Heavy-chain and light-chain mutations in an antibody Fv against a multiubiquitin domain-containing protein

The target is a multiubiquitin domain-containing protein from Actinomycetes.

Target sequence: MTATRTEPLAGSERQKEKDFVIVVNGVQHDLESAILHYEELVAIAFPVPPAPDTRYTVTYRKAKDPNHEGSLAPGQWVEVKKKGTIINVKTTNRS

Starting design, heavy-chain and light-chain: VH: QVQLQETGGGLVQPGASMKLSCKASGFTIGDYNIYWVRQRPGQGLEWVAWITPGDGVTDYNDKVKGRATITRDTSSNTAYLQMSSLTSEDTAVYYCARYNLYLDYWGQGTTVTVSS VL: DIVLTQTPLTLPVSPGQRATISCRASQSLSRTIVTFLQWYQQKPGQPPKLLVYWNNNLASGVPARFSGSGSGTDFTLTIHPVEPEDFATYFCQQSLFGRITFGGGTKLEIK

A model of the two together, with the target as the first chain:
């Protein structure tokens, strides 16, 4: 289990900290990295996937400049700000 | 049911070009990342190219960059891999695969043999 | 490119025994929520078959005797007990940043 954002992990000179605060589907998440993959955002939003063949739409806004808003395809990633980046993840209809 | 089928393999001469096809059924090809992955005889697997859903952004393995092109045609529900300047190093079984969080469906493969 | 090094190249085992296959990555594949490491089984003349995704999640229809473990750069596929149908070649694969690479493979052989 990683340490909470208010108590750094003991035992090393360099502690990993959750320096980045994002909102995913209205819920706050504290993260250690500025780089978030499509797959990570899907897993954050839907930790129990609805069905094996489910497609997801991932959009973001207030991300790090210059590409502060947009959408992600599978295999892509977004760089977020220390705080204020907003992510929406929803399931999409099969075509 | 989801299926992918590769065609277009065969014997080719060194320096020639090839164009492989990946026909999808059971899903719309433009809605998923499509990967081309190859396997040399008796060897491991090597990524060749991919194309993203929607806007069709592409990327290539450095070994084929500059001589490979991945495209798709949504009207025929088919992806393509075109390669030029073929050498014996390109002899392989070529697979197409669908990506949805991971590679979930693979075709049966098509064999390309570049004579030395 | 992220290099994946599999050991051993060939693993002789008897049915009923435990098989352990290692995969080492040239950089960490572990992110906050997802570890970008998959395992595939491949039999001659067939495409690869997904066994494990994101390090430790079994793909649909894969028997519980398969398991993945590890973190960071060091990963293990375990088969216990080995069944006769499990003699095949196994590949690890990474998907960090979309430029996928595969390990060189481990051939599981009957001892």
């Amino acid at each position: 289990m990683t340490a909470t954002r208010t108590e750094p992990l003991a035992g090393s000179e360099r502690q990993k900290e959750k320096d980045f605060v994002i909102v995913v589907n209205g819920v706050q998440h504290d993260l250690e990295s500025a780089i978030l993959h499509y797959e990570e955002l899907v897993a954050i939003a839907f930790p129990v996937p609805p069905a094996p063949d489910t497609r997801y739409t991932v959009t973001y806004r207030k991300a790090k400049d210059p590409n502060h808003e947009g959408s992600l395809a599978p295999g892509q990633w977004v760089e977020v700000k220390k705080k204020g980046t907003i992510i929406n993840v929803k399931t999409t209809n099969r075509s | 049911q989801v299926q992918l089928q590769e065609t277009g393999g065969g014997l080719v001469q060194p320096g020639a070009s090839m164009k492989l096809s990946c026909k999808a059924s059971g899903f719309t090809i433009g809605d998923y990342n499509i990967y081309w992955v190859r396997q040399r005889p008796g060897q491991g697997l090597e990524w060749v190219a991919w194309i993203t859903p929607g806007d069709g952004v592409t990327d290539y393995n450095d070994k084929v960059k500059g001589r490979a092109t991945i495209t798709r045609d949504t009207s025929s529900n088919t992806a393509y891999l075109q390669m030029s300047s073929l050498t014996s190093e390109d002899t392989a079984v070529y697979y197409c695969a669908r990506y949805n969080l991971y590679l979930d469906y693979w075709g049966q493969g098509t064999t390309v043999t570049v004579s030395s | 490119d992220i290099v994946l090094t599999q050991t051993p190249l060939t693993l002789p085992v008897s049915p009923g025994q435990r098989a352990t296959i290692s995969c080492r990555a040239s950089q960490s594949l572990s992110r906050t929520i997802v570890t970008f490491l998959q395992w595939y089984q491949q039999k001659p003349g067939q495409p690869p078959k997904l066994l494990v995704y994101w390090n430790n999640n079994l793909a649909s229809g894969v028997p519980a005797r398969f398991s993945g473990s590890g973190s960071g750069t060091d990963f293990t596929l375990t088969i216990h007990p080995v069944e006769p149908e499990d003699f095949a070649t196994y590949f690890c694969q990474q998907s960090l940043f979309g430029r996928i690479t595969f390990g060189g493979g481990t051939k599981l052989e009957i001892k």

The structures, and every change in binding reported here, are computed predictions, not measurements; residues are numbered sequentially along each chain.

1. The first variant carries p.Leu101Arg in heavy-chain CDR-H3. Predicted binding is weaker than for the starting design, which remains the working design. Leu101 packs against target Tyr38, Glu39 and Val42. The model does not place Arg101 reliably, so its new contacts cannot be read. A long, charged side chain is probably a poor substitute for leucine on a patch that is partly nonpolar.

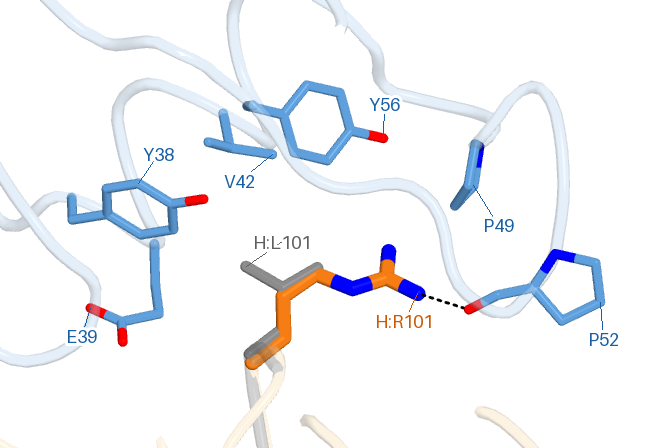
Heavy-chain p.Leu101Arg, with the old side chain in gray, the new one in orange and target residues, including Tyr38, Glu39 and Val42, in blue. Each close-up shows one of several predicted models, with close polar atoms joined by dashes; the description keeps to bonds found in a majority of the models.

2. The next variant combines heavy-chain p.Gly26Trp + p.Asn100Ser with light-chain p.Arg31Trp + p.Val34Lys. Together they are predicted to destabilize the complex by a large margin, and the working design is unchanged. Light-chain Arg31 forms a salt bridge with target Glu40 and hydrogen bonds to Ser33 and the backbone of Ile35. Val34 packs on Glu40, and heavy-chain Asn100 hydrogen-bonds to the backbone of Thr54. Gly26 has no steady contact. The variant's own pose is too uncertain to interpret, but exchanging charged Arg31 for tryptophan probably sacrifices the salt bridge. The four effects cannot be separated.

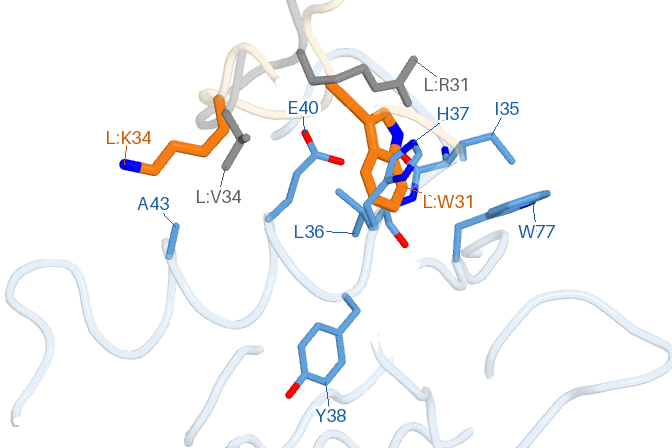
Light-chain p.Arg31Trp + p.Val34Lys, laid onto the earlier design's pose, near target Ile35, His37, Glu40 and Ala43.

3. Heavy-chain p.Tyr99Ala is joined here by light-chain p.Arg31Phe + p.Phe36His + p.Trp54Phe. Predicted affinity falls sharply, so none of these mutations is kept. In the working design, Tyr99 hydrogen-bonds to target Glu39 and packs on Glu39 and Pro74. Light-chain Phe36 packs on His37, Glu39 and Glu40, while Trp54 covers Glu39 and Ala43. Alanine cannot reproduce tyrosine's side-chain hydrogen bond, which may contribute to the loss. No dependable pose emerges to show what the replacements do, and no single one can be blamed.

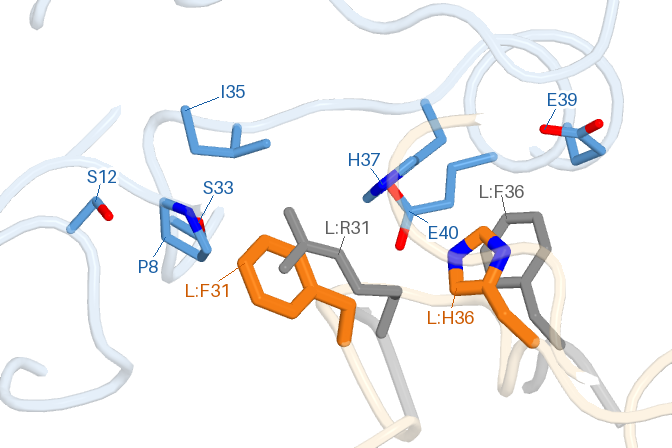
Light-chain p.Arg31Phe + p.Phe36His beside target Ser33, Ile35, His37, Glu39 and Glu40.

4. In light-chain CDR-L1, this variant pairs p.Arg31Trp + p.Thr32Phe. It is predicted to bind far more weakly than the working design, which stays in place. Arg31 supplies the salt bridge to target Glu40 and the hydrogen bonds described above; Thr32 only grazes Leu31, Glu32 and Glu40. Two adjacent bulky aromatics may be too large for this part of the interface, and tryptophan lacks arginine's charge. The new arrangement is not modelled with confidence, so this remains an inference about the pair.

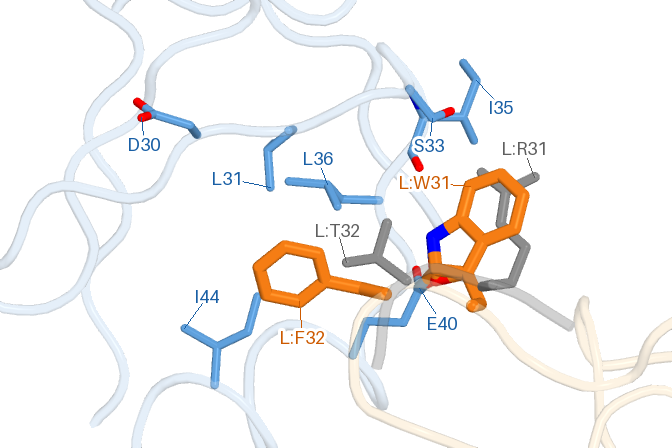
Light-chain p.Arg31Trp + p.Thr32Phe near target Leu31, Ser33, Ile35, Glu40 and Ile44.

5. A single heavy-chain mutation, p.Arg98Asn, follows. Predicted binding is essentially unchanged, and Arg98 is retained. Arg98 forms a salt bridge with target Asp53; Asn98 has no steady contact with the target. Elsewhere, heavy-chain Tyr105 gains a hydrogen bond to Asp53, light-chain Arg31 packs on His37 and Ile33 packs on Glu40. These new contacts may offset the lost charge pairing.

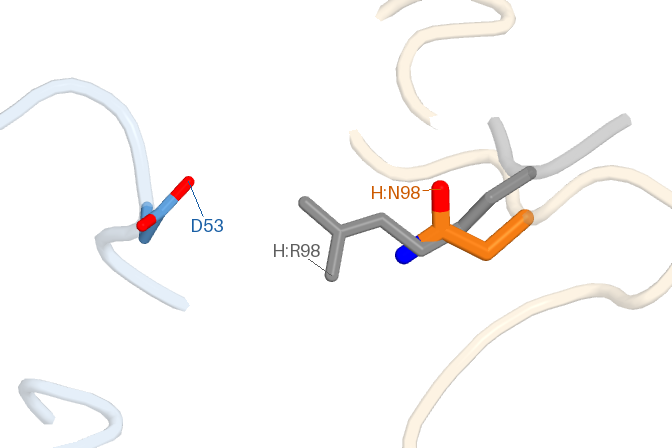
Heavy-chain p.Arg98Asn and target Asp53.

6. Four heavy-chain mutations, p.Thr28Asp + p.Asp31Trp + p.Tyr99His + p.Asn100Lys, make up this variant. Together they are predicted to destabilize the complex severely, and the working design stands. Asp31 packs on target Arg55 and makes a backbone hydrogen bond to it, Tyr99 engages Glu39 and Pro74, and Asn100 hydrogen-bonds to the backbone of Thr54. Thr28 has no steady contact. Replacing Asp31 removes a negative charge near positively charged Arg55, a plausible part of the cost. The modelled placement is too doubtful to divide the loss among the four.

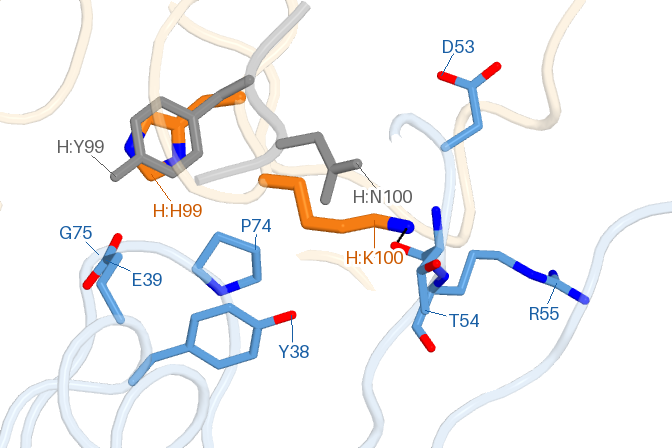
Heavy-chain p.Tyr99His + p.Asn100Lys near target Glu39, Asp53, Thr54 and Pro74.

7. This variant has heavy-chain p.Ile29Val + p.Asn33Ser + p.Pro53Ala and light-chain p.Ser30Thr. Predicted affinity stays about level, and the mutations are not carried forward. Ser33 preserves Asn33's hydrogen bond to the backbone of target Pro74, though not its packing there. Ala53 only skims Ala73 and Pro74, where Pro53 packs. Positions 29 and 30 lack steady contacts before and after. Heavy-chain Trp50 gains packing on Gly75, while light-chain Arg31 loses its salt bridge with Glu40. Serine can still hydrogen-bond, which may help to limit the change.

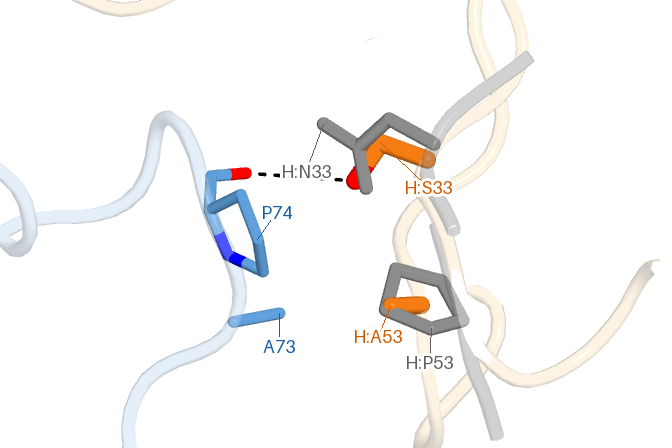
Heavy-chain p.Asn33Ser + p.Pro53Ala and target Ala73 and Pro74.

8. In light-chain CDR-L3, p.Phe97Ile is tested alone. It makes no clear difference to predicted binding, and Phe97 stays. The phenylalanine packs on target His37 and Trp77; the isoleucine has no steady contact. Arg31 also loses its hydrogen bonds to Ser33 and Ile35 and its packing on Glu40. In exchange, light-chain Ile33 packs on Glu40 and makes a backbone hydrogen bond to it, and heavy-chain Leu101 reaches Tyr56. Gains and losses may roughly cancel.

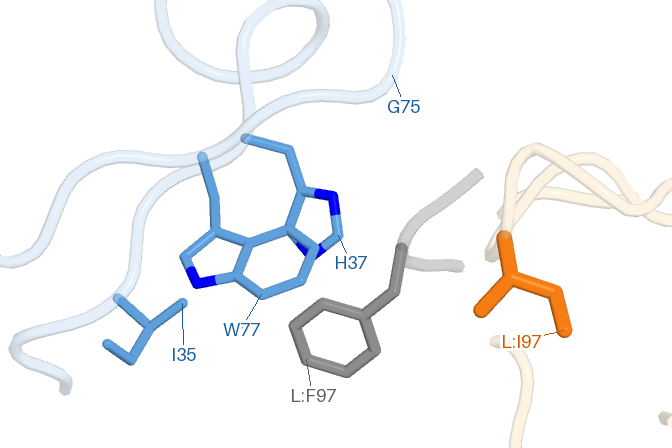
Light-chain p.Phe97Ile near target Ile35, His37, Gly75 and Trp77.

9. Heavy-chain p.Tyr99Trp is the only mutation in this variant. Predicted binding is on a par with the working design, which is kept. Tyr99 hydrogen-bonds to target Glu39 and packs on Glu39 and Pro74. Trp99 retains the hydrogen bond and the packing on Pro74, but not the packing on Glu39. Both side chains are aromatic and can hydrogen-bond, a likely reason that the exchange is tolerated.

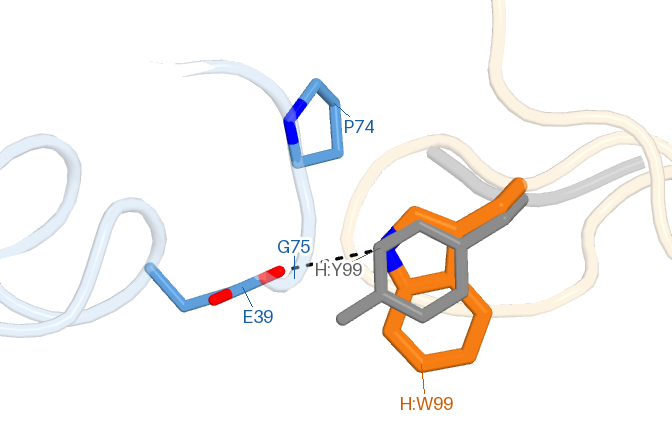
Heavy-chain p.Tyr99Trp with target Glu39, Pro74 and Gly75.

10. Position 97 of the light-chain changes again, this time as p.Phe97Gly. Predicted binding is stronger, and this variant becomes the working design. Gly97 makes only slight contact with target His37 and Gly75, giving up the packing on His37 and Trp77. As with isoleucine, Arg31 loses its contacts with Ser33, Ile35 and Glu40, while Ile33 gains packing on Glu40 and a backbone hydrogen bond to it. Heavy-chain Tyr32 also gains a hydrogen bond to Asn93. The aromatic ring seems dispensable, but the contacts do not settle why glycine outperforms isoleucine.

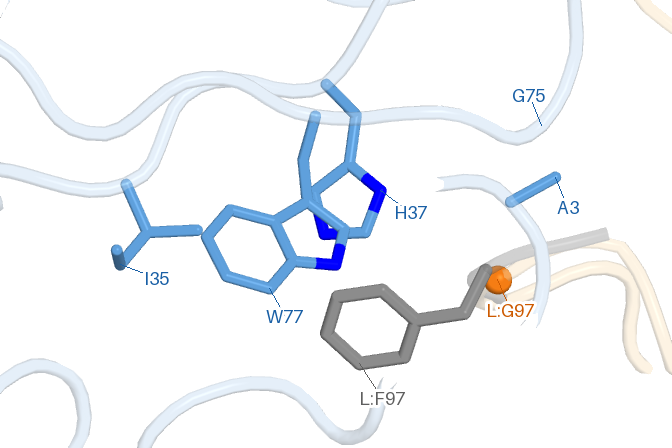
Light-chain p.Phe97Gly near target Ile35, His37, Gly75 and Trp77.

11. Building on Gly97, this variant adds heavy-chain p.Tyr32Met + p.Asp59Thr. No meaningful change in affinity is predicted, and neither mutation is adopted. Tyr32 hydrogen-bonds to target Asn93 and the backbone of Asp53; Met32 merely brushes Asp53 and Thr54. Asp59 touches Thr4 lightly, and Thr59 has no steady contact. Light-chain Arg31 regains packing on His37 and Glu40, which may compensate for the hydrogen bonds that methionine cannot make.

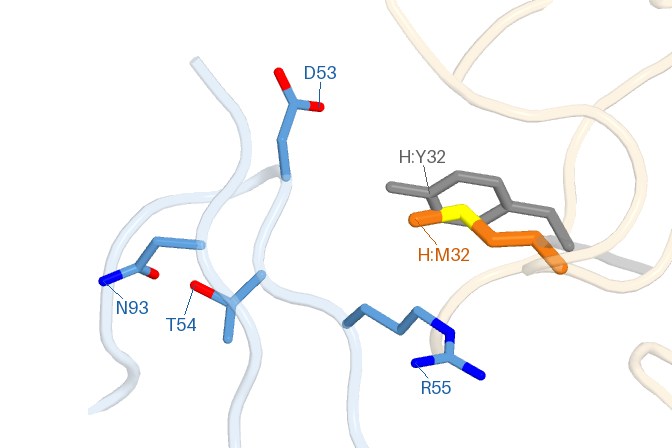
Heavy-chain p.Tyr32Met near target Asp53, Thr54, Arg55 and Asn93.

12. Heavy-chain p.Thr52Met and light-chain p.Ile33Val are combined next. The pair is predicted to stabilize the complex, and both mutations enter the working design. Thr52 makes slight contact with target Ala73, whereas Met52 packs on Ala3, Ala73 and Gln76. Val33 keeps the backbone hydrogen bond to Glu40 and the packing on Glu40 and Ile44. Heavy-chain Tyr32 exchanges its hydrogen bond to Asn93 for one to Asp53, and Pro53 loses packing on Pro74. Methionine's larger nonpolar side chain may help, but the pair does not isolate its effect.

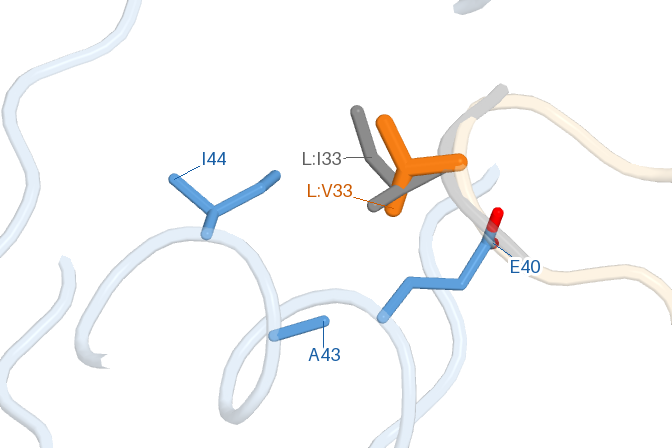
Light-chain p.Ile33Val and target Glu40, Ala43 and Ile44.

13. This variant joins heavy-chain p.Asp55Glu to light-chain p.Arg31Gly. Predicted binding holds steady, leaving the working design as it was. Arg31 now forms a salt bridge with target Glu7, while Gly31 barely reaches Glu40. Position 55 has no steady contact in either form. The modelled pose shifts: heavy-chain Tyr32 loses its hydrogen bond to Asp53, Trp50 and Met52 lose packing on Ala3, and light-chain Thr32 gains packing on Ser33. Glycine cannot supply arginine's charge, yet the contacts do not explain why the loss has so little effect.

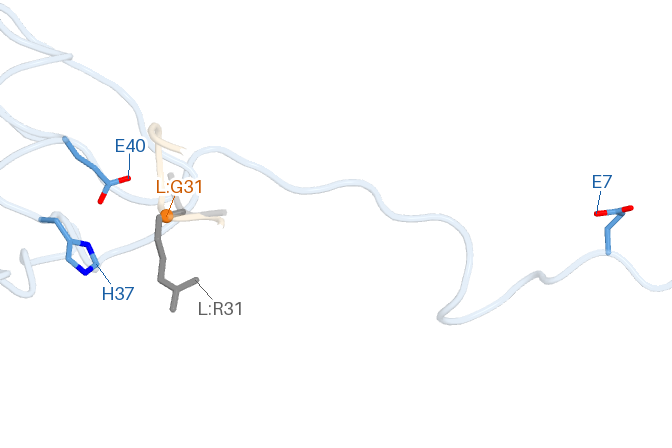
Light-chain p.Arg31Gly near target Glu7, His37 and Glu40.

14. Here heavy-chain p.Met52Thr + p.Pro53Ala accompany light-chain p.Val34Ile + p.Ile100Phe. The combination is predicted to perform about as well as the working design, which is retained. Thr52 loses methionine's packing on target Ala3, Ala73 and Gln76. Ile34 keeps valine's backbone hydrogen bond to Glu40 and packs on Glu39 and Ala43 as well as Glu40. Positions 53 and 100 show no steady contact before or after. Heavy-chain Asn33 gains a hydrogen bond to the backbone of Pro74, while Tyr32 loses its bond to Asp53. The slightly larger aliphatic side chain at 34 may offset the loss at 52.

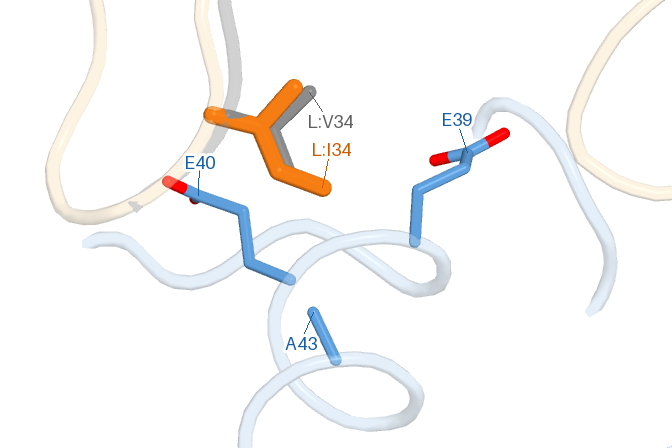
Light-chain p.Val34Ile with target Glu39, Glu40 and Ala43.

15. The heavy-chain takes four mutations, p.Pro53Ala + p.Val57Asn + p.Asn100Gly + p.Leu103Ile. Predicted affinity rises, and all four are carried forward. Ala53 lightly touches target Ala73 and Pro74. Asn57 gives up valine's packing on Ala3, and Gly100 loses asparagine's hydrogen bond to the backbone of Thr54, leaving slight contact with Tyr38 and Pro74. Position 103 has no steady contact either way. Meanwhile, Asn33 gains a hydrogen bond to the backbone of Pro74 and Tyr99 packs on Glu39. Those gains may contribute, but the improvement belongs to the set.

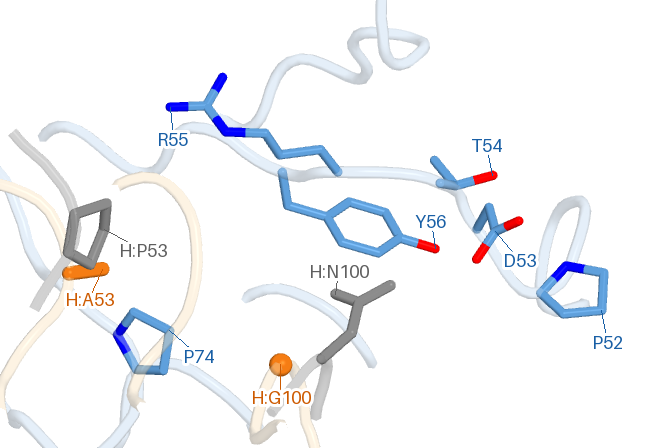
Heavy-chain p.Pro53Ala + p.Asn100Gly near target Asp53, Thr54, Tyr56 and Pro74.

16. Heavy-chain p.Gly26Ser is examined alone in CDR-H1. Predicted binding barely moves, and Gly26 remains. Glycine has no steady contact here, and serine adds only a faint touch to target Ser95. A small polar side chain at the edge of the interface probably has little to act on.

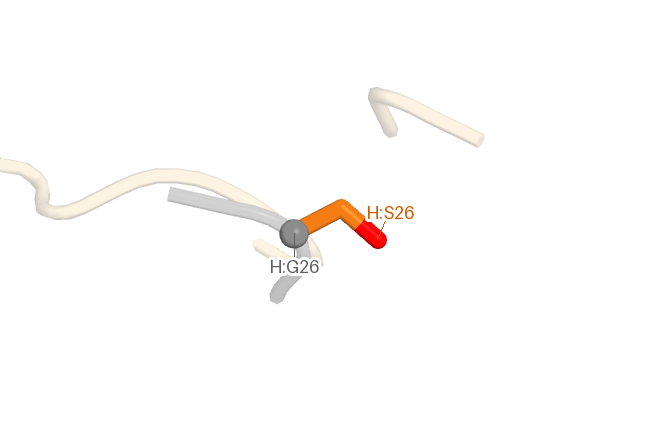
Heavy-chain p.Gly26Ser, with no target residue close enough to be drawn.

17. Heavy-chain p.Ala53Tyr + p.Gly100Ala are combined with light-chain p.Ser30Arg + p.Leu96Ile. The result is predicted to be neutral, and the working design keeps its original residues. Tyr53 packs on target Ala73 and Pro74, which Ala53 only grazes. Ala100 and Ile96 make slight contacts much like those of their predecessors, and Arg30 finds no steady partner. Light-chain Thr32 gains a hydrogen bond to the backbone of Ile35, but heavy-chain Asp104 now lies near Asp53. Repulsion between those like charges may counter the added contacts.

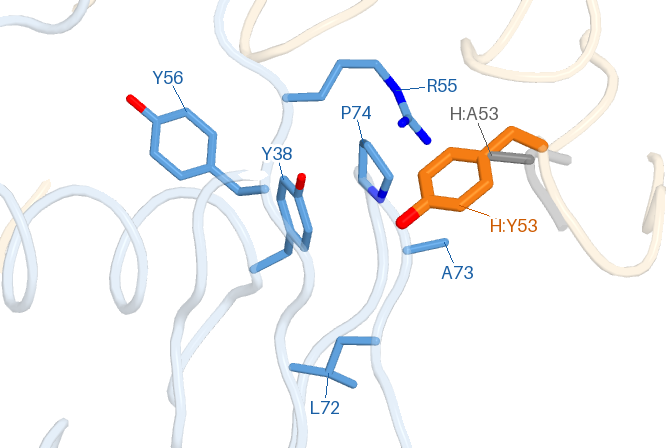
Heavy-chain p.Ala53Tyr near target Tyr38, Leu72, Ala73 and Pro74.

18. This variant unites heavy-chain p.Met52Ile + p.Tyr99Arg + p.Gly100Lys with light-chain p.Arg31Met. Predicted binding is much weaker, and all four mutations are set aside. Arg99 forms a salt bridge with target Glu39 but loses tyrosine's packing on Pro74. Lys100 hydrogen-bonds to the backbones of Asp53 and Thr54 and packs on Thr54 and Tyr56. Ile52 keeps packing on Ala73 but not Gln76, and Met31 packs on His37. The pose shifts, and Arg98 loses its salt bridge with Asp53. Crowding positive charges at positions 98 to 100 may be unfavorable, although the combination cannot prove it.

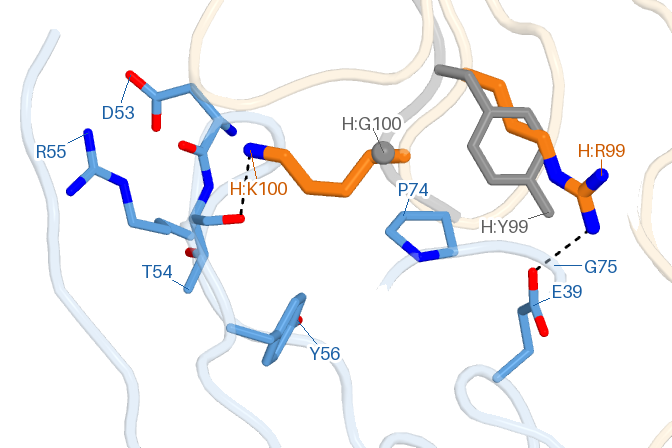
Heavy-chain p.Tyr99Arg + p.Gly100Lys near target Glu39, Asp53, Thr54, Tyr56 and Pro74.

The best design overall is the one reached in variant 15. It combines heavy-chain p.Thr52Met + p.Pro53Ala + p.Val57Asn + p.Asn100Gly + p.Leu103Ile with light-chain p.Ile33Val + p.Phe97Gly, and its predicted binding is far stronger than that of the starting design.

Final design, heavy-chain and light-chain: VH: QVQLQETGGGLVQPGASMKLSCKASGFTIGDYNIYWVRQRPGQGLEWVAWIMAGDGNTDYNDKVKGRATITRDTSSNTAYLQMSSLTSEDTAVYYCARYGLYIDYWGQGTTVTVSS VL: DIVLTQTPLTLPVSPGQRATISCRASQSLSRTVVTFLQWYQQKPGQPPKLLVYWNNNLASGVPARFSGSGSGTDFTLTIHPVEPEDFATYFCQQSLGGRITFGGGTKLEIK

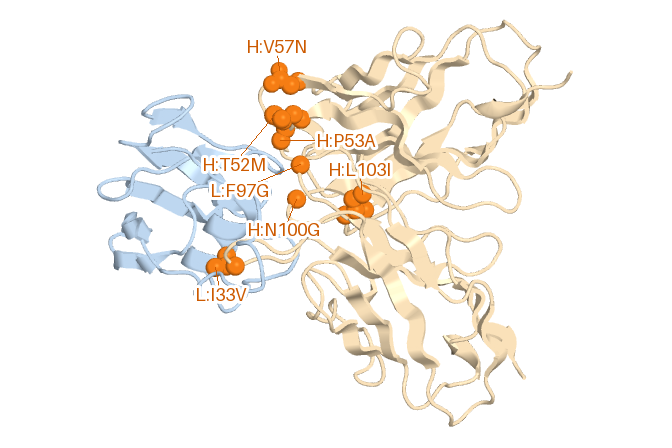
The whole final complex, with the target in pale blue, the binder in pale orange and the side chains that differ from the start as orange spheres.

What this target wants from a binder, as far as the predictions show, is a set of nonpolar and aromatic contacts around target residues 37 to 44, supported by hydrogen bonds and well-placed charges. At heavy-chain 101, they favor leucine over arginine. Heavy-chain 99 suits an aromatic residue that can hydrogen-bond to Glu39: tyrosine and tryptophan perform alike, while alanine, histidine and arginine appear only in combinations that fare badly. Heavy-chain Asn33 reaches the backbone of Pro74, as serine also can, and Asp31 pairs with Arg55.

On the light-chain, modest aliphatic residues at 33 and 34 accompany backbone hydrogen bonds to Glu40. Phe36 and Trp54 provide broad packing, though neither is tested alone. Glycine is favored at 97, where a large side chain appears unnecessary. Methionine at heavy-chain 52 adds contact, but its benefit remains uncertain because a combination restoring threonine is neutral. Alanine at 53 is well tolerated, and glycine at 100 belongs to a favorable set.

The predictions advise against placing bulky aromatics at light-chain 31 alongside changes to its neighbors, and against adding lysine at heavy-chain 100 together with changes at 99. Both cautions rest on combinations. Individual polar contacts can be expendable: losing the Arg98 salt bridge alone changes little, so a new design is better judged by its whole interface than by any single bond.